# Recognition of PxpB by a helical minibinder

The target was PxpB, a subunit of bacterial 5-oxoprolinase.

Target sequence: MNKTYDVSPMGDSCILFRLGEGIDECTHRLVMAAVGRIEADRFAGYVECVPAFASVAVYYEPAAVWRSRTPEEFACRSVYEIVLGRLTKLLDGLLQDAERFSDSPGRIVTIPVCYGGSFGPDLEHVANHCGLSPQQIIDLHSGGLYLVHMIGFAPGFPYLGGMPRQLAVPRRETPRAVIPAGSVGIAGAQTGVYPLATPGGWQLIGRTPVELFRPDADMPSLLQAGDRVRFQPITADEFDNWKAGEEGTA

Starting binder, 66 residues in three helices: GAKTHILRQIFLAHAEEAKHNPDFNEEALVKMLRRIMAALGIPEEEHERIVETHREYFRQLRELAQ

Predicted complex (target, then binder):
Amino acid sequence: MNKTYDVSPMGDSCILFRLGEGIDECTHRLVMAAVGRIEADRFAGYVECVPAFASVAVYYEPAAVWRSRTPEEFACRSVYEIVLGRLTKLLDGLLQDAERFSDSPGRIVTIPVCYGGSFGPDLEHVANHCGLSPQQIIDLHSGGLYLVHMIGFAPGFPYLGGMPRQLAVPRRETPRAVIPAGSVGIAGAQTGVYPLATPGGWQLIGRTPVELFRPDADMPSLLQAGDRVRFQPITADEFDNWKAGEEGTA
Amino acid sequence: GAKTHILRQIFLAHAEEAKHNPDFNEEALVKMLRRIMAALGIPEEEHERIVETHREYFRQLRELAQ
Repeated sequence: MNKTYDVSPMGDSCILFRLGEGIDECTHRLVMAAVGRIEADRFAGYVECVPAFASVAVYYEPAAVWRSRTPEEFACRSVYEIVLGRLTKLLDGLLQDAERFSDSPGRIVTIPVCYGGSFGPDLEHVANHCGLSPQQIIDLHSGGLYLVHMIGFAPGFPYLGGMPRQLAVPRRETPRAVIPAGSVGIAGAQTGVYPLATPGGWQLIGRTPVELFRPDADMPSLLQAGDRVRFQPITADEFDNWKAGEEGTA
Repeated sequence: GAKTHILRQIFLAHAEEAKHNPDFNEEALVKMLRRIMAALGIPEEEHERIVETHREYFRQLRELAQ
């Protein structure tokens, strides 16, 4: 049975396409394929796409869409109908072709992490909870290749898929008032990197010297959906001497 | 631009969380959005409009989830 997608308006300048249910790699490939098609052939009035776990939000400028109507579109009664028609044509066959889309190799971003000690104050607790040594936690966490499903929660925060289930640990009962920027944490089956100093309850296992959010940069978020992340263990001396711009990309 | 994209990413991530988290706190999101808008240098006169747009969407989302 062919999959279908749900489409709904979101305000007066966005259409939300739901392409699946929950978090899985098949749905992620579909989301990124949709983004790719839309970005390759931007319709007049297009603003941007924002991918999420199982959906794509497509933003447009209503006045520009209206001004760009084609004769076939003169019968449409709203800007939403016009954009829906354009996107429906653009995404035609997407669901039928979903199994033929391979993962396009996204770039691999290597993020250095100093694990343990003051950089990861919960590492011993996580190790005890999981029945593993601290070094086994580090080896499992840094041995993975993680998919960025979406960016959110905080600016530049990567929602990563692919953490080994052996590393799962509940949030802290009492959240920390301040988590340092760059802190690497685990909560439930999720791992991530705090781009800013914020309160939070994730178990902190390490810290990166890399800035994931740089508000003054042309591209303020280091990571984006579709990226792959690999964590590289580093020493405290390497952390302290880390030079801006040395984070690896492939 | 790139600043608006970041705000939309944060908003959409919290919209996804709100669907699956009964303890979702909209007021905490609004406070965080205001801090981020200030950090990005978005003019203060635009903050309330951006916040109200996000509140309206969350209102709609909650009605659909019922």

The site on the target combined a face of β-strands, bearing Met10, Glu48, Val50 and Tyr59, with largely nonpolar loops around Phe153, Pro155 and Phe213. All structures and effects described here were computed by structure prediction, and none was measured. Each variant was made from, and compared with, the best design so far, called the baseline.

## 1. A2S, E16D and L40E

The A2S/E16D/L40E variant was predicted to bind less tightly than the starting design. In that baseline, Ala2 lay against target Pro220, Glu16 hydrogen-bonded to target Ser55, and Leu40 rested on target Phe213 and Pro215. The variant could not be placed reliably, so a penalty for putting charge on that nonpolar patch was only one possible cause.

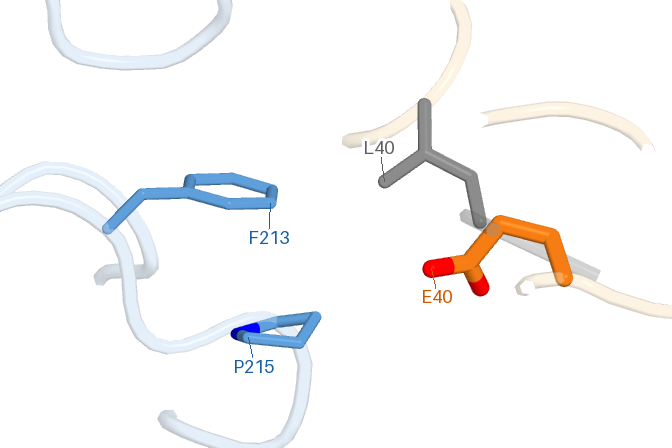
L40E beside target Phe213 and Pro215, with the old side chain gray, the new one orange and target residues blue. Here and below, any dashes link polar atoms that lie close in one sampled model; the discussion ignores those that don't recur across predictions.

## 2. R8M, H14M and Q60Y

Together, R8M, H14M and Q60Y impaired predicted binding. Methionine could replace neither the salt bridge from Arg8 to target Glu48 nor the hydrogen bond from His14 to the backbone of target Phe153, while Gln60 had only grazed target Gly11. No trustworthy model of the complex emerged to show which change mattered.

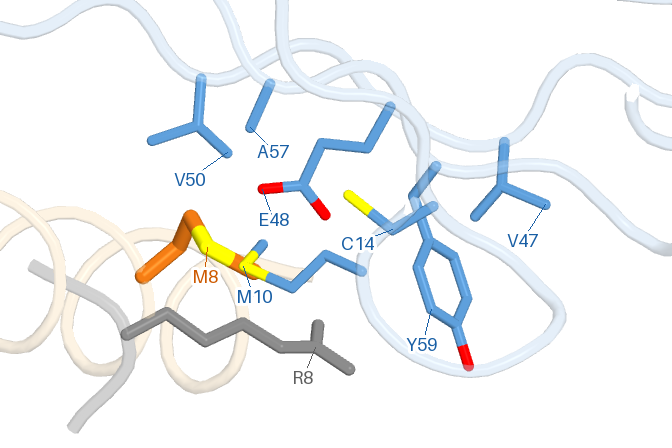
R8M with target Glu48, Val50 and Tyr59.

## 3. Y57D

With Y57D, the modelled interaction became far stronger, and this variant became the baseline. Aspartate touched target Met10, as tyrosine had. The new contacts lay elsewhere: binder Phe24 met target Phe153, and binder Gln60 hydrogen-bonded to the backbone of target Pro9. Removing the bulky ring may have let helix 3 settle more favorably.

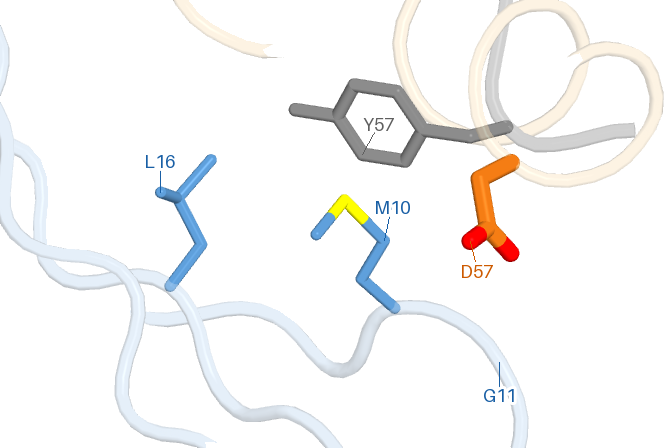
Y57D with target Met10, Gly11 and Leu16.

## 4. A39L and R62M

The A39L and R62M mutations increased predicted affinity, and both were carried forward. Ala39 had scarcely reached target Phe213 and Pro215, whereas leucine packed against target Leu196. Binder Glu17 also gained a hydrogen bond to target Tyr159. Position 62 made no lasting contact in either form, so added nonpolar packing at 39 was the likelier cause, though it was not tested alone.

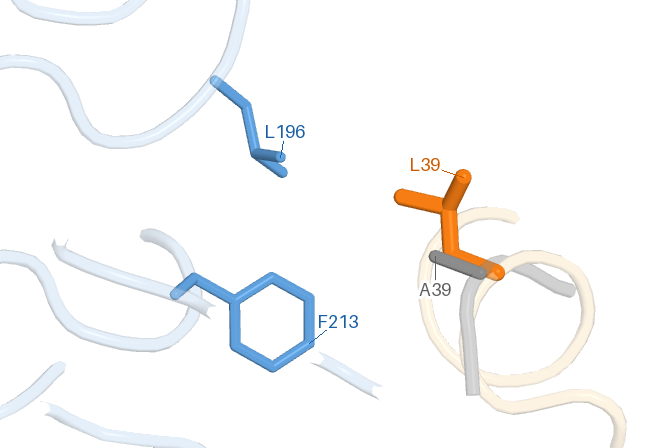
A39L with target Leu196 and Phe213.

## 5. I6R and L12F

For I6R with L12F, the computed verdict was much weaker binding. Ile6 had covered target Pro155 and Pro220, but arginine lay against Phe213 instead. Phe12 kept leucine's contacts with target Val50 and Ala57 and added Met10, Leu16 and Tyr59. Charge in a nonpolar setting, crowding by the ring, or both could have outweighed the extra contacts.

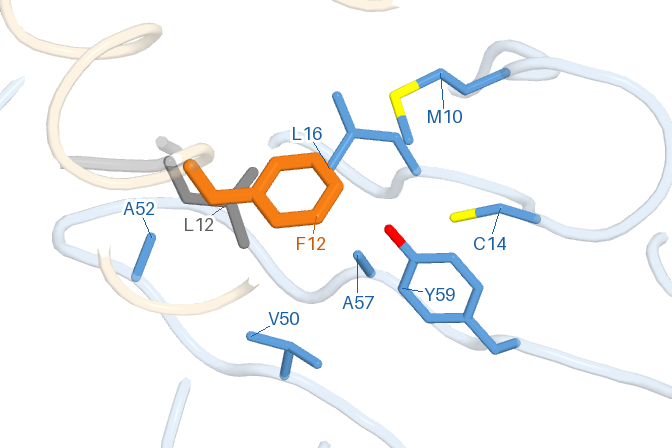
L12F among target Met10, Leu16, Val50, Ala57 and Tyr59.

## 6. E17M, R35I and Q60D

The E17M/R35I/Q60D variant was expected to bind less tightly than the baseline. Each mutation removed hydrogen bonding to the target: from Glu17 to Tyr159, from Arg35 to the Ala197 backbone, and from Gln60 to the Pro9 and Gly11 backbone. The replacements made little or no contact, and binder Leu39 and Leu40 lost packing, so the cost may have been shared.

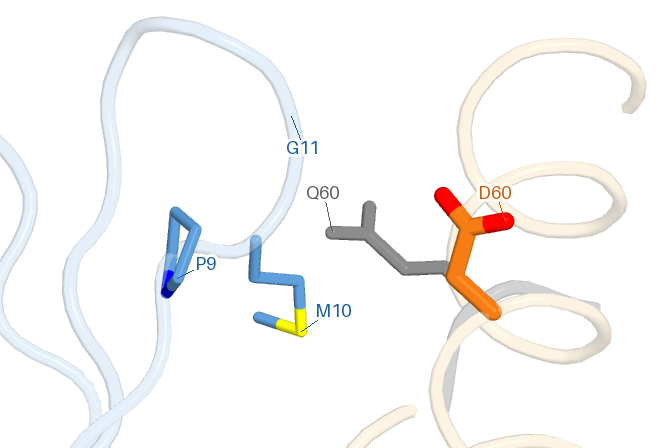
Q60D with target Pro9, Met10 and Gly11.

## 7. I36R and L40F

Combining I36R with L40F impaired modelled binding. Ile36 had rested on target Pro155, whereas arginine only brushed that loop. Phe40 kept target Phe213 but lost Pro215. Binder Ile6 and Ile10 also left Pro155, and binder Gln9 changed partners, suggesting that larger side chains on helix 2 disturbed the seating of helix 1.

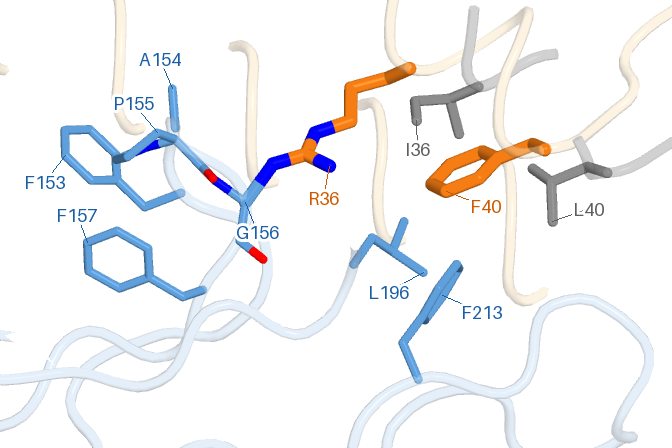
I36R and L40F with target Phe153, Pro155, Leu196 and Phe213.

## 8. I10V, E46R and Q60E

With I10V, E46R and Q60E, the interaction kept about the same predicted strength, and the baseline was retained. Val10 preserved isoleucine's contact with target Pro155 and added Ala154, while position 46 stayed out of the interface. Glu60 kept a hydrogen bond to the backbone of target Gly11 but lost Pro9 and Met10, at no evident net cost.

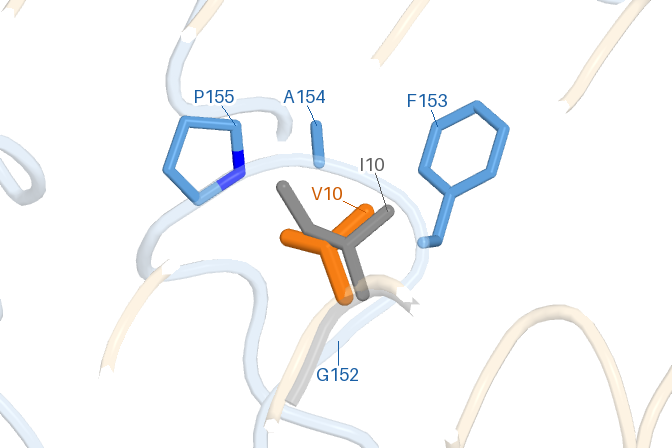
I10V with target Gly152, Phe153, Ala154 and Pro155.

## 9. L39M

The L39M mutation left computed affinity essentially unaltered and was not adopted. Methionine lay against target Leu196, as leucine had, and also reached Phe213. This nonpolar patch appeared to accept a branched or a flexible hydrophobic side chain equally well.

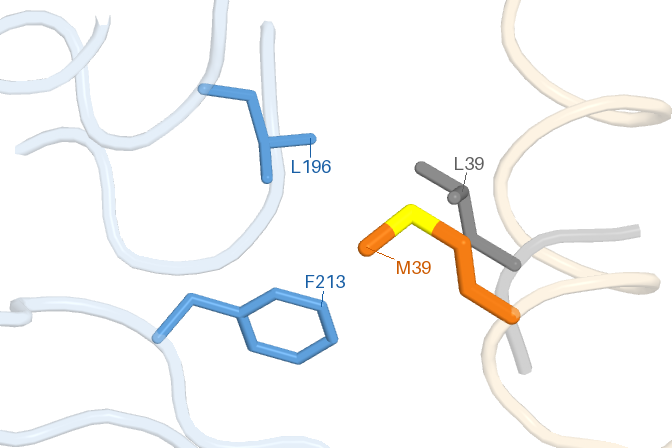
L39M with target Leu196 and Phe213.

## 10. T4R, I36W and D57Y

The verdict on T4R, I36W and D57Y was weaker predicted binding. Position 4 lost a marginal contact with target Glu48. Trp36 kept target Pro155, spread onto Ala154, Leu196 and Thr198, and hydrogen-bonded to the Phe153 backbone. Tyr57 touched target Met10 and Gly11, but the contacts that binder Phe24 and Gln60 had gained with Y57D disappeared. This cast suspicion on the returning tyrosine without clearing the tryptophan.

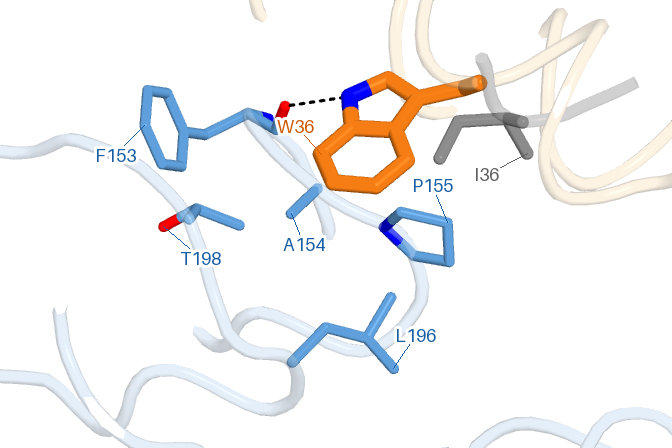
I36W with target Phe153, Ala154, Pro155, Leu196 and Thr198.

## 11. K19R, I36T and Q60E

The K19R/I36T/Q60E variant was predicted to bind about as tightly as the baseline and was not kept. Like lysine, Arg19 sat near the positive charge of target Arg18, but it added a salt bridge to target Glu21. Thr36 maintained the packing on target Pro155, while Glu60 lost glutamine's hydrogen bonds. Gains and losses may have cancelled, or each may have been small.

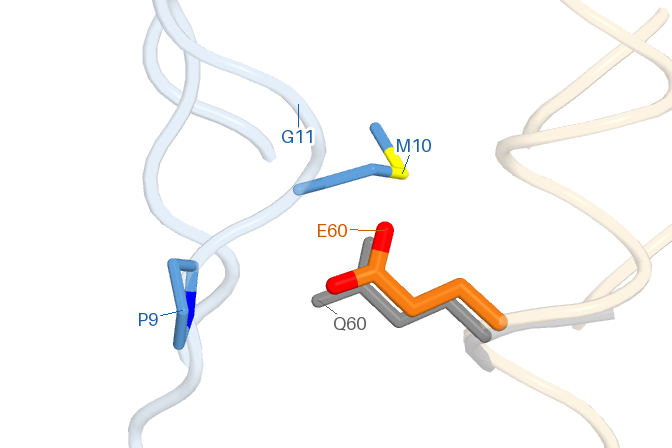
Q60E with target Pro9, Met10 and Gly11.

## 12. R8L, E16D and L29F

Together, R8L, E16D and L29F severely impaired predicted binding, leaving no dependable bound arrangement. In the baseline, Arg8 paired with target Glu48, Glu16 touched target Phe53, and Leu29 had no regular target partner. Both replacements of Arg8, and both appearances of E16D, had now accompanied an uncertain complex, although neither change was isolated.

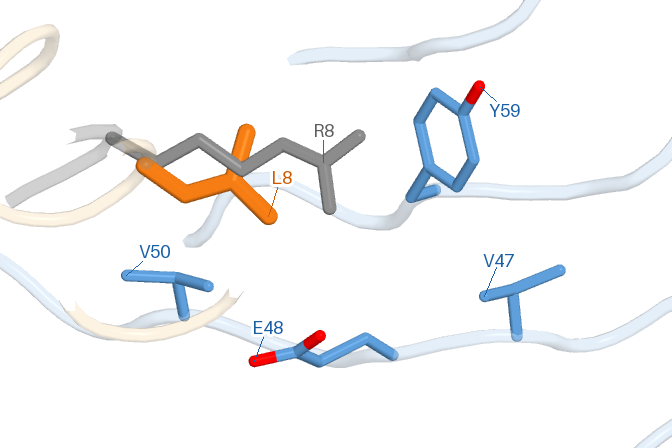
R8L with target Val47, Glu48, Val50 and Tyr59.

## 13. E16K

With E16K, the modelled interaction lost a great deal of strength. Both side chains lay against target Phe53, so the contacts alone did not explain the result. Electrostatics was a plausible cause: binder Lys19, a helical turn away, already sat near target Arg18, and the mutation exchanged a negative charge in that neighborhood for another positive one.

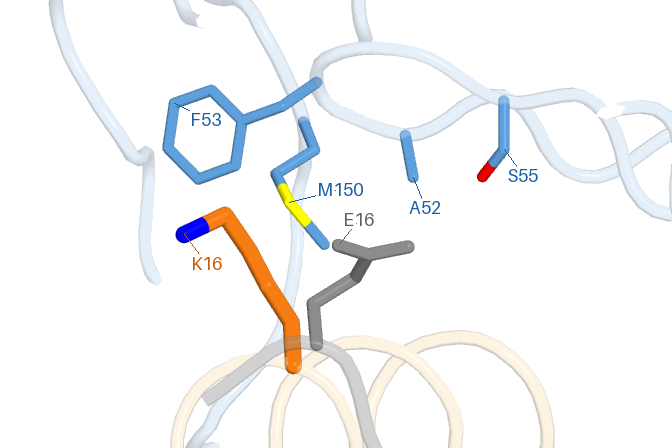
E16K with target Ala52, Phe53, Ser55 and Met150.

## 14. A13K and L39R

The A13K and L39R mutations decreased predicted affinity. Lys13 kept alanine's contacts with target Met150 and Gly152 and extended to Tyr159, while Arg39 took leucine's place against target Leu196. Binder Glu17 lost its hydrogen bond to Tyr159, and binder Phe24 left target Phe153. Long, charged side chains probably suited one or both of these nonpolar sites poorly.

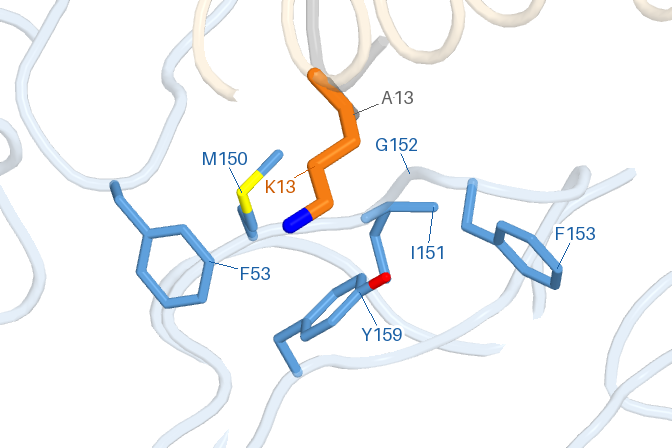
A13K with target Met150, Gly152, Phe153 and Tyr159.

## 15. F11L, R35K and I36T

For F11L, R35K and I36T, the computed verdict was improved binding, and all three entered the baseline. Leu11 largely gave up phenylalanine's contact with target Met10. Lys35 kept the hydrogen bond to the backbone of target Ala197 and added packing on Leu196, while Thr36 stayed on target Pro155. Binder Ile10 and His14 engaged target Phe153, suggesting a better fit against that loop, though no single mutation could be credited.

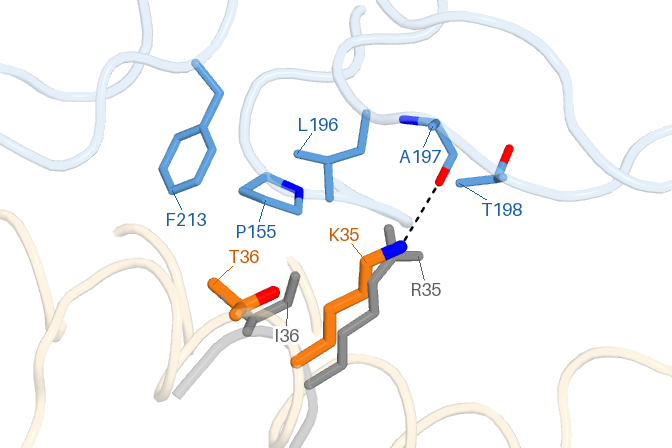
R35K and I36T with target Pro155, Leu196 and Ala197.

## 16. I10V and E52Q

The I10V/E52Q variant was expected to bind about as tightly as the new baseline and was not adopted. Valine, like isoleucine, touched target Phe153 and Pro155, and position 52 stayed clear of the target. Binder Glu16 lost a salt bridge that it made to target Arg18 in this baseline, with no apparent penalty.

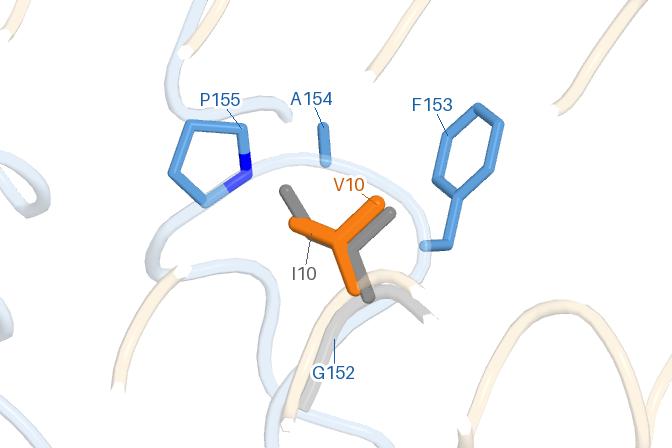
I10V beside target Phe153, Ala154 and Pro155.

## 17. Q60M

Q60M made little difference to predicted binding and was not kept. Methionine gave up glutamine's hydrogen bonds to the backbone of target Pro9 and Gly11 but lay against Met10 and Gly11. Elsewhere in the binder, His14 lost its hydrogen bond and Glu16 its salt bridge, while Lys19 moved away from target Arg18. Packing and reduced repulsion may have offset the polar losses.

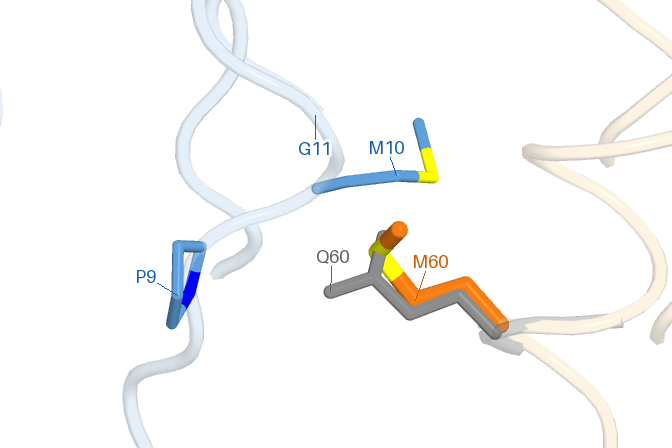
Q60M with target Pro9, Met10 and Gly11.

## The resulting design

Variant 15 was the best overall. It carried F11L, R35K, I36T, A39L, Y57D and R62M, and was predicted to bind far better than the starting design.

Final sequence: GAKTHILRQILLAHAEEAKHNPDFNEEALVKMLRKTMALLGIPEEEHERIVETHREDFRQLMELAQ

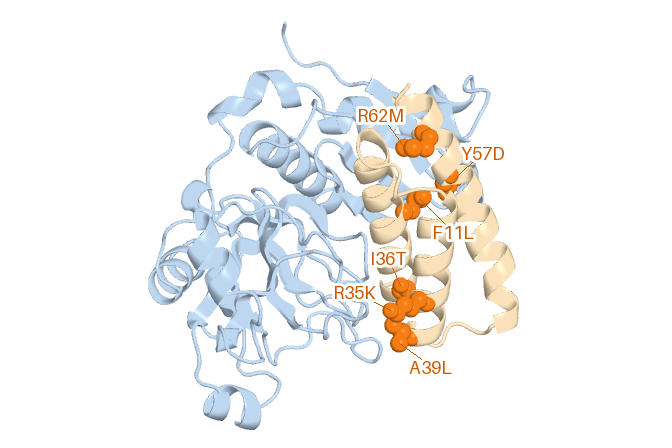
The final complex, with the target pale blue, the binder pale orange and side chains that differ from the start as orange spheres.

## What PxpB wanted from a binder

The predictions favored a compact, largely nonpolar face on helix 1, with Ile6 and Ile10 (or Val10) on target Pro155, Leu12 on target Val50 and Ala57, and Ala13 against target Met150 and Gly152. Polar side chains bordered it: Arg8 paired with target Glu48, His14 and Glu17 hydrogen-bonded to the target's Phe153 backbone and Tyr159, and Glu16 sat near target Arg18.

On helix 2, they favored lysine at 35, a modest threonine or isoleucine at 36, leucine or methionine at 39, and leucine at 40, together covering target Pro155, Leu196 and Phe213. On helix 3, aspartate was strongly preferred to tyrosine at 57, beside target Met10, whereas position 60 tolerated glutamine, glutamate or methionine.

The clearest choices to avoid, each isolated by a single mutation, were lysine at 16 and tyrosine at 57. Less certainly, the combined mutations argued against removing Arg8, shortening Glu16, enlarging Leu12, or placing charge at binder positions 6, 13, 36, 39 and 40.